# Substitutions in a minibinder against a DUF4298 domain-containing protein

The target is a DUF4298 domain-containing protein from unclassified Lachnospiraceae, or possibly one domain of it.

Target sequence: MTTKERIMKMEAILNRATVVIEELEQKLDEFDKLQDDIKILDAYYSSESWKRDLALDEQGKLPGDLKRGVLSEDAIYNLLERNRELLEQIGER

Starting binder sequence: SNEYIPAADLSPEQREMRNKLKAEKRFIRKAIEFLLKEARGNKKIVAKLKEIRKAVRGIDVYNPASFPEAPKKLAEIAEAIKAVAEEWIRDQ

Here is the predicted structure of the unmutated complex.
Amino acid sequence: MTTKERIMKMEAILNRATVVIEELEQKLDEFDKLQDDIKILDAYYSSESWKRDLALDEQGKLPGDLKRGVLSEDAIYNLLERNRELLEQIGER
Amino acid sequence: SNEYIPAADLSPEQREMRNKLKAEKRFIRKAIEFLLKEARGNKKIVAKLKEIRKAVRGIDVYNPASFPEAPKKLAEIAEAIKAVAEEWIRDQ
Repeated sequence: MTTKERIMKMEAILNRATVVIEELEQKLDEFDKLQDDIKILDAYYSSESWKRDLALDEQGKLPGDLKRGVLSEDAIYNLLERNRELLEQIGER
Repeated sequence: SNEYIPAADLSPEQREMRNKLKAEKRFIRKAIEFLLKEARGNKKIVAKLKEIRKAVRGIDVYNPASFPEAPKKLAEIAEAIKAVAEEWIRDQ
């Protein structure tokens, strides 16, 4: 491997790594700002309102075009669980 | 992106099956969380329980297309939990 080839390869790695790391830092900042909204979702899932809203869906009383994925435990519980796991991972670094 | 299927769009038989599977999955989640708390000092056991928790997260109990296979998947999870719990007890 020539000196020129070595420098070109290292420069390409540096440039790609710089972009990826900058994008990751931006996403981590967005994740931190998301936590207040996650707390709102968590409170909703633990509330009597969530149970009541689910019961209305089971009774067919919600508009047919209303997106209601938040009433699925697989959606809302899984999101809260994944968020908790990510917070643990970030806290270990 | 699993779209939530409203209960009104399910047959009575499909609603009963979904409710049964939801209850079983909920029990499994509680069992995993209990064991994670009890075994929190054992890194090997905790790692195994976390992998099982991830697998449970991927089992769809809301879409009728998943109903034929979901009971088997949940039973396999229950057996995996039992095996980890037995391993943990032997480590005590």

All structures and binding changes described here are computational predictions, not experimental observations.

## K22M and R57Q

With K22M and R57Q, predicted affinity is far lower than for the starting binder, which remains the working design. The binder's Lys22 only grazes target Glu58, but its Arg57, in helix 2, forms salt bridges with target Glu81 and Glu85. The variant cannot be placed reliably on the target. Losing those bridges to a neutral glutamine is the likelier cause, although the substitutions are not tested separately.

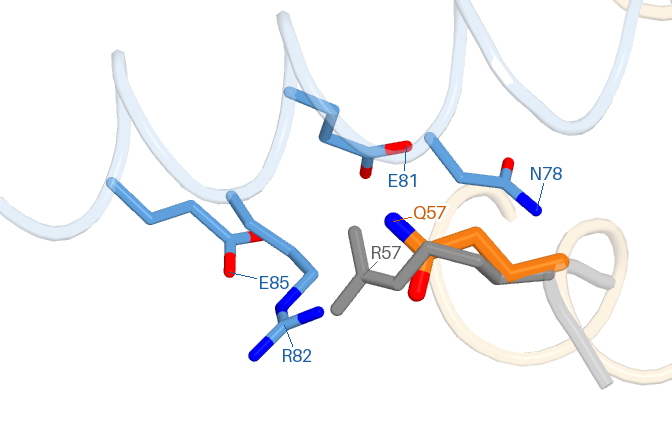
R57Q beside target Asn78, Glu81, Arg82 and Glu85, with the old side chain in gray, the new one in orange and target residues in blue. These views use one predicted model apiece and draw its polar contacts as dashes; the discussion ignores those that don't recur across predictions.

## A7H and R53N

The variant carrying A7H and R53N is far inferior by the score. In the working design, Ala7 in the N-terminal loop rests against target Glu58, and Arg53 in helix 2 pairs with target Glu85. No dependable binding mode emerges after the change, plausibly because asparagine has neither the charge nor the reach of arginine.

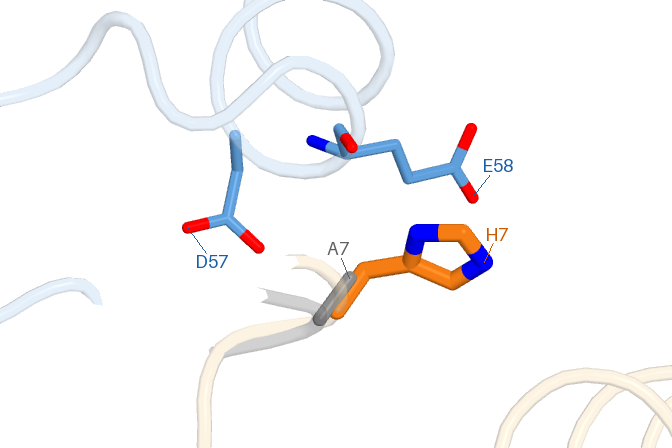
A7H near target Asp57 and Glu58, with the variant superimposed on the working design's pose.

## R29L, R53P and D60E

When R29L, R53P and D60E are combined, the modelled interface deteriorates sharply, and its geometry becomes uncertain. The binder gives up the arginines that bridge to target Asp74 and Glu85, while position 60, already close to that aspartate, stays negative. Proline may also distort helix 2, since it cannot donate a backbone hydrogen bond.

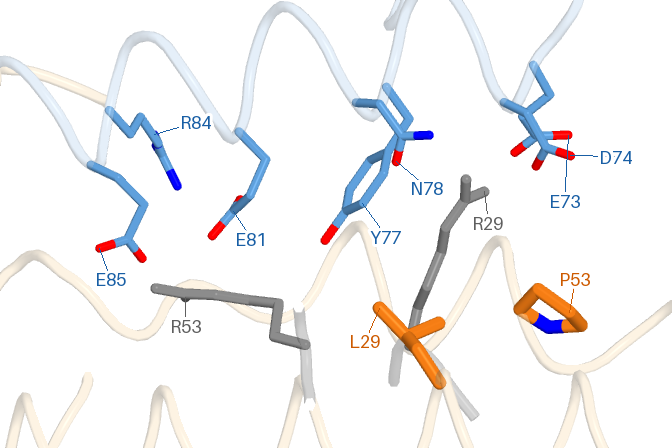
R29L and R53P, with target residues including Asp74, Tyr77, Asn78, Glu81 and Glu85.

## A7H, R53I and D60V

A7H, R53I and D60V together lower predicted affinity. The binder's His7 gains a backbone hydrogen bond to target Asp57, and its Val60 removes a negative charge near target Asp74. However, binder Ile53 touches only Glu81 on the target, with no bridge to Glu85, and hydrogen bonds from binder Arg29 and Tyr62 disappear. These losses seem to outweigh the gains.

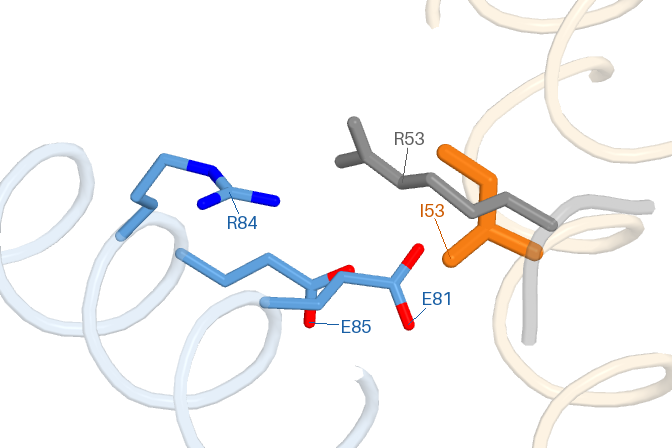
R53I facing target Glu81, Arg84 and Glu85.

## R53Q and R57K

R53Q with R57K is inferior by the score. The helix 2 arginines lie against the target and bridge to its glutamates, whereas glutamine and lysine make only glancing contact. The salt bridge from binder Lys50 to target Glu88 also goes. Lysine keeps the positive charge, so its weak engagement suggests that position 57 also benefits from arginine's length and broad guanidinium group.

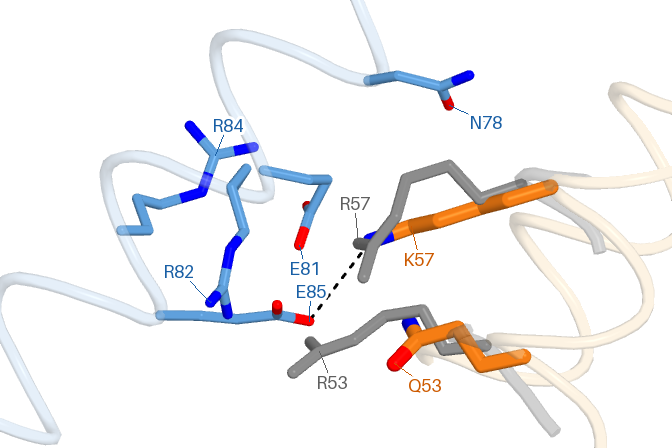
R57K and R53Q alongside target Asn78, Glu81, Arg82, Arg84 and Glu85.

## A7Y and R57N

After A7Y and R57N, the modelled interface deteriorates. Binder Tyr7 lies against target Asp57 as well as Glu58. Binder Asn57 keeps the backbone hydrogen bond to target Asn78 but loses the bridges to Glu81 and Glu85. A new bridge from binder Arg53 to target Glu81 apparently does not make up the difference.

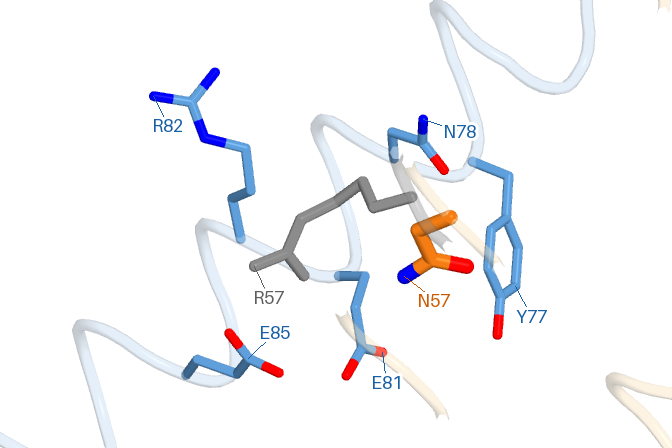
R57N among target Tyr77, Asn78, Glu81, Arg82 and Glu85.

## Y4M, N19D and R57Q

For Y4M, N19D and R57Q, predicted affinity is much lower, and no trustworthy complex is obtained. The binder's Tyr4 normally hydrogen-bonds to target Asp57 and nestles against Arg68 and Ser72; methionine has neither its hydroxyl nor its ring. Binder Asn19 has no lasting contact to lose. Because the binder's Arg57 is removed too, the tyrosine's own contribution remains unclear.

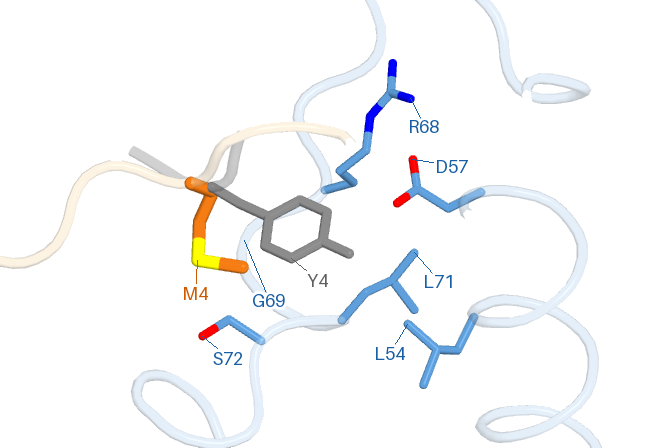
Y4M overlaid on the working design's pose, near target residues including Asp57, Arg68, Leu71 and Ser72.

## A7N and E33Y

The pair A7N and E33Y proves inferior by the score. Replacing Glu33 in binder helix 1 removes a like charge near target Glu81, but the tyrosine finds no stable partner. Binder Asn7 merely brushes target Asp57 and Glu58, where alanine sits snugly against the glutamate. That looser fit may cost more than the charge relief returns.

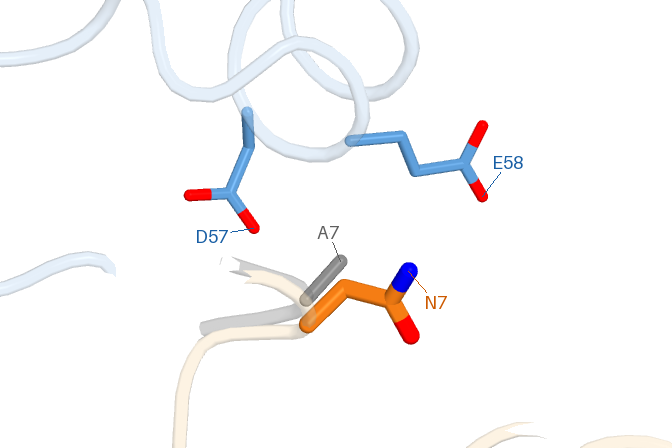
A7N next to target Asp57 and Glu58.

## N19R and D60Y

With N19R and D60Y, the modelled interface improves, and both substitutions enter the working design. In the loop after helix 2, binder Tyr60 now lies against target Asp74, replacing a likely repulsion with a neutral contact. Arg19, in binder helix 1, has no steady partner, though its charge may suit this acidic surface.

Elsewhere, binder Ala7 gains a backbone hydrogen bond to target Asp57, binder Arg29 bridges to target Glu73, and binder Arg57 settles against target Glu81. The bridge from binder Lys50 to target Glu88 is lost, so it appears dispensable.

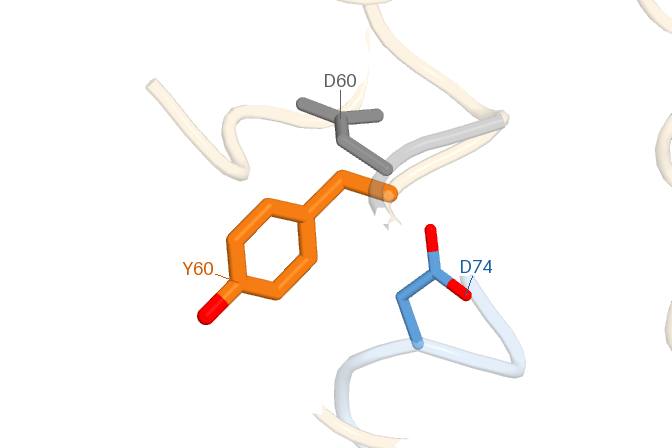
D60Y beside target Asp74.

## K22W, K25D and I59L

K22W, K25D and I59L leave predicted affinity far lower than that of the new working design. The helix 1 lysines they replace form salt bridges with target Glu58 and Asp74, while binder Ile59 hardly meets the target. The variant's placement is unresolved, but a reasonable suspect is the charge reversal at position 25, which would set one aspartate against another.

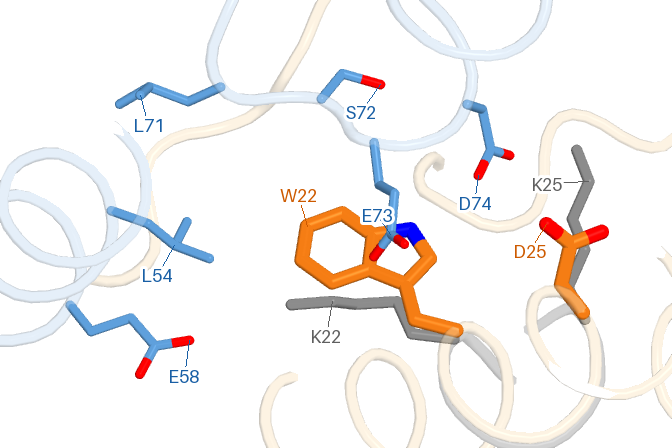
K22W and K25D, with target residues including Glu58, Glu73 and Asp74.

## R18T, K50R and R57L

Combining R18T, K50R and R57L gives a variant that is greatly inferior by the score and has no convincing docked arrangement. Binder Arg18 and Lys50 are marginal contacts in the working design. The probable damage is at binder position 57, where leucine offers only hydrocarbon to target Glu81 and Glu85.

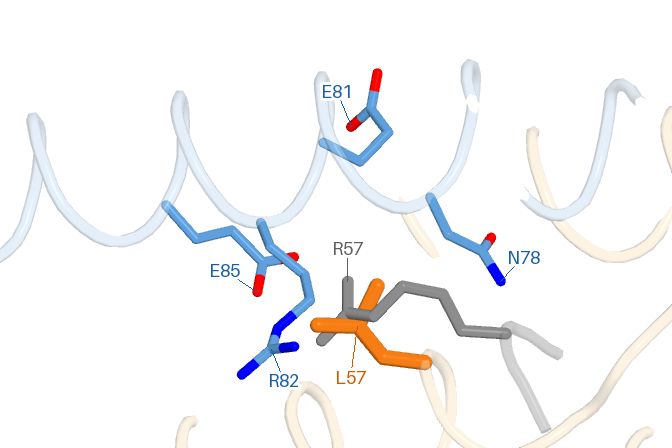
R57L opposite target Asn78, Glu81, Arg82 and Glu85.

## A23P and Y60D

Under A23P and Y60D, the modelled interface deteriorates, despite a new hydrogen bond from binder Glu33 to target Tyr77. Reverting binder position 60 puts a negative charge back beside target Asp74. Binder position 23 has no steady contact in either form, but proline could strain helix 1, so both substitutions may contribute.

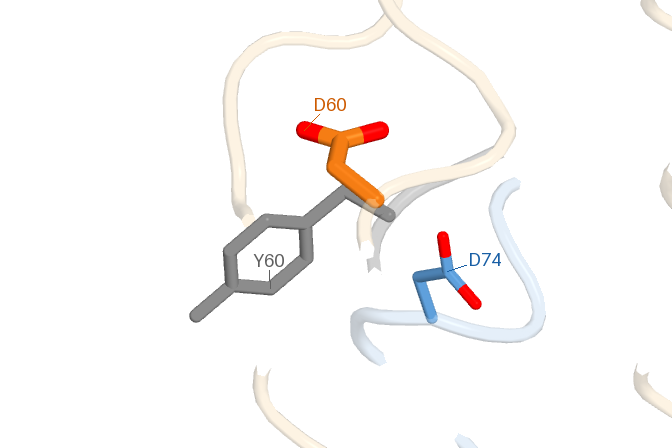
Y60D next to target Asp74.

## R29D, V61K and Y62H

R29D, V61K and Y62H send predicted affinity far lower. In the working design, Arg29 bridges to target Glu73 and leans on Tyr77. In the binder's loop, Val61 makes a backbone hydrogen bond to target Asp74, and Tyr62 covers target Ser72 through Asp74. The new contacts cannot be read with confidence, but an added acid and a disturbed loop could both harm this patch.

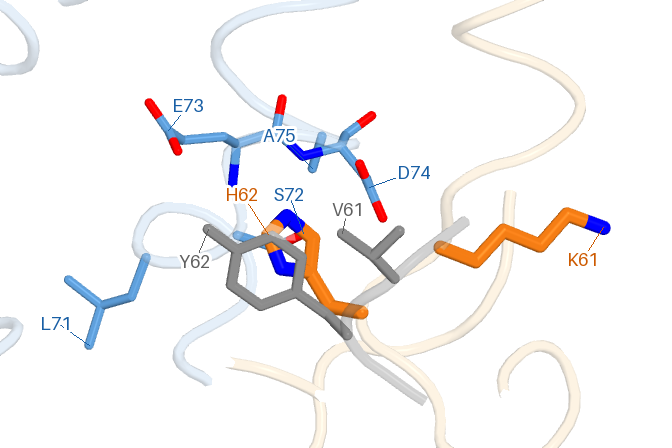
Y62H and V61K near target Leu71 through Ala75, with the variant placed on the working design's pose.

## S11T, A31Q and Y60D

The set S11T, A31Q and Y60D is inferior by the score. Binder positions 11 and 31 make no lasting contact before or after, and the restored Asp60 scarcely reaches target Asp74. Binder Lys22 loses its bridge to target Glu58, and binder Tyr62 its packing against target Glu73. Both reversions at position 60 retain Arg19 and still fare worse, which points to the binder's Tyr60 as useful without isolating it.

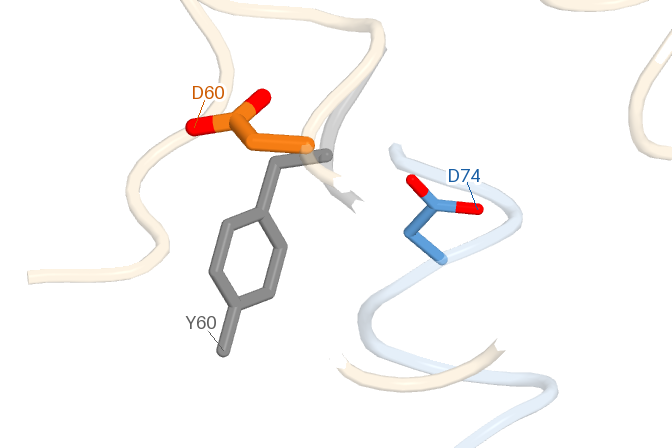
The Y60D substitution and target Asp74.

## A7P, K25S and R29K

On introducing A7P, K25S and R29K, the modelled interface deteriorates severely, leaving no reliable orientation for the binder. Serine cannot replace the salt bridge from binder Lys25 to target Asp74, and lysine may not reproduce the fit of binder Arg29 against target Glu73 and Tyr77. Proline could also disrupt the loop's backbone hydrogen bond to target Asp57.

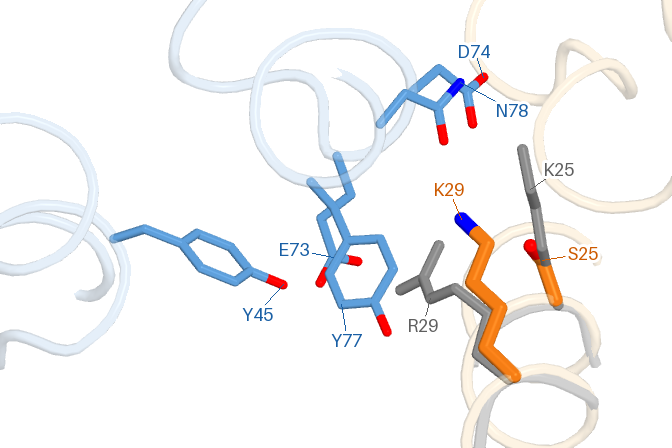
R29K and K25S superimposed on the working design's pose, with target Tyr45, Glu73, Asp74, Tyr77 and Asn78.

## N2P, A75L and A78V

With N2P, A75L and A78V, predicted affinity is essentially unchanged, and the substitutions are not kept. Binder Asn2 only skims target Asp74, and proline drops that contact. The helix 3 positions do not engage the target in either form. Binder Tyr62 adds a backbone hydrogen bond to target Asp74, with no evident benefit.

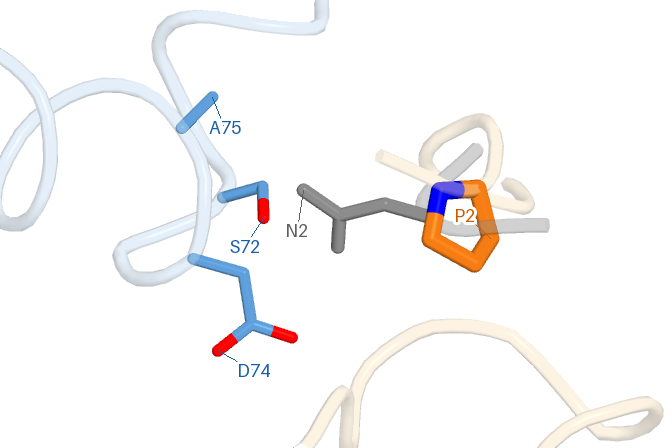
N2P near target Ser72, Asp74 and Ala75.

## A8T and R29I

A8T plus R29I is far inferior by the score, and the complex is too uncertain to interpret. Binder Ala8 has only a faint contact with target Gly60, so suspicion falls on binder position 29. Isoleucine might still touch target Tyr77, but it cannot pair with the charge of Glu73.

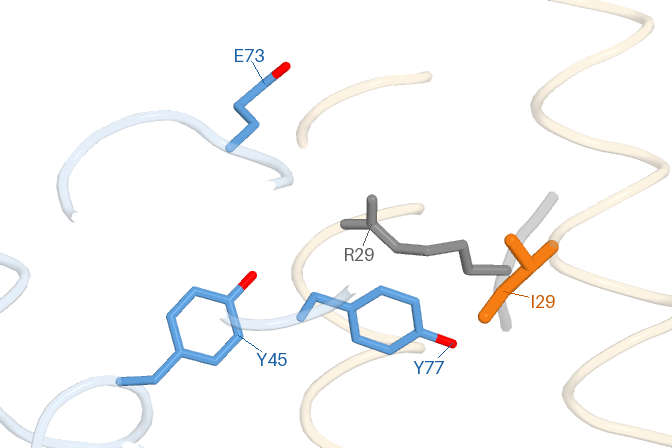
R29I facing target Tyr45, Glu73 and Tyr77.

## R15L, K22V and K44R

For R15L, K22V and K44R, predicted affinity is higher, and all three join the working design. Binder Val22 gives up lysine's salt bridge to target Glu58 and lightly touches Glu73. The binder's Arg19, about a helical turn away, takes over that bridge. Binder Leu15 just reaches target Glu58, and position 44 stays out of steady contact.

The handover may give the glutamate a better-placed partner, although the contacts do not show which substitution is responsible. It illustrates how a change can act through a neighbor that is itself left alone.

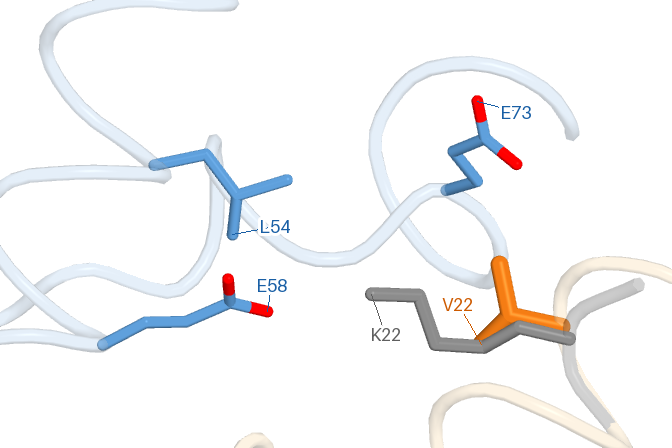
K22V with target Leu54, Glu58 and Glu73.

## A8R, R57E and I59A

With A8R, R57E and I59A, the modelled interface deteriorates greatly, so the working design stands. Binder Glu57 still touches target Asn78, but the bridges to Glu81 and Glu85 are gone, probably replaced by repulsion. Binder Arg8 remains peripheral, and Ala59 loses isoleucine's slight contact with target Asp74.

The disturbance spreads: binder Arg29 switches from target Glu73 to Asp74, while binder Arg53 and Tyr60 lose their packing against target Glu85 and Asp74, respectively.

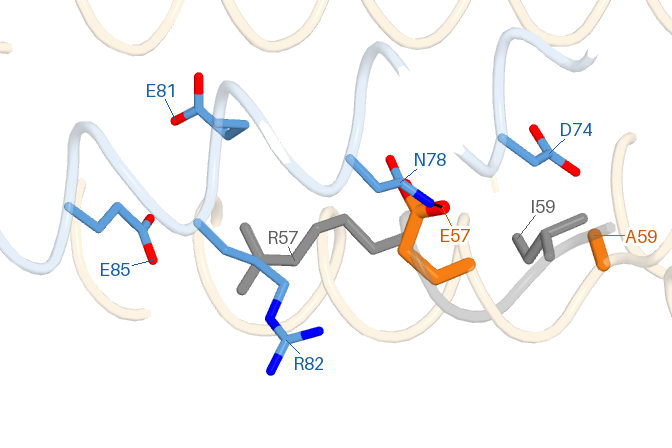
R57E and I59A with target Asp74, Asn78, Glu81, Arg82 and Glu85.

## The resulting design

The best design overall carries R15L, N19R, K22V, K44R and D60Y, and its predicted affinity is far higher than that of the starting binder.

Final sequence: SNEYIPAADLSPEQLEMRRKLVAEKRFIRKAIEFLLKEARGNKRIVAKLKEIRKAVRGIYVYNPASFPEAPKKLAEIAEAIKAVAEEWIRDQ

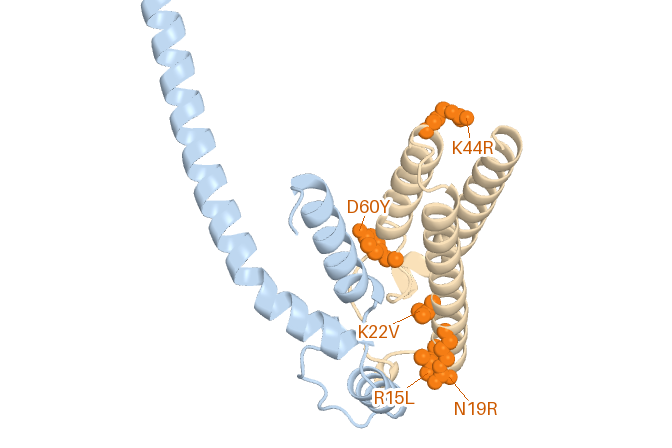
The whole final complex, with the target in pale blue, the binder in pale orange and side chains that differ from the start as orange spheres.

## What this target wants from a binder

The predictions favor long, positive side chains facing the target's acidic helices. On binder helix 2, Arg57 pairs with target Glu81 and Glu85, and Arg53 shares the latter. On helix 1, Lys25 meets target Asp74, while Arg29 meets target Glu73 and Tyr77. Every variant replacing any of these binder residues fares worse, even with lysine for arginine, though always alongside other substitutions. Binder Arg26 also bridges to target Glu73 but is untested.

Around this charged core, the modelled interface uses tyrosines in the binder's loops: Tyr60 against target Asp74, Tyr62 across target Ser72 through Asp74, and Tyr4 by target Asp57 and Arg68. Target Glu58 is served by a small alanine at binder position 7 and an arginine at 19, in combination with leucine at 15 and valine at 22.

The predictions disfavor acidic residues at binder positions 25, 29, 57 and 60, and shorter or neutral replacements for the interface arginines at 29, 53 and 57. Prolines within the binder's helices also appear only in inferior variants. The favored route is to preserve the central salt bridges and adjust the residues around them.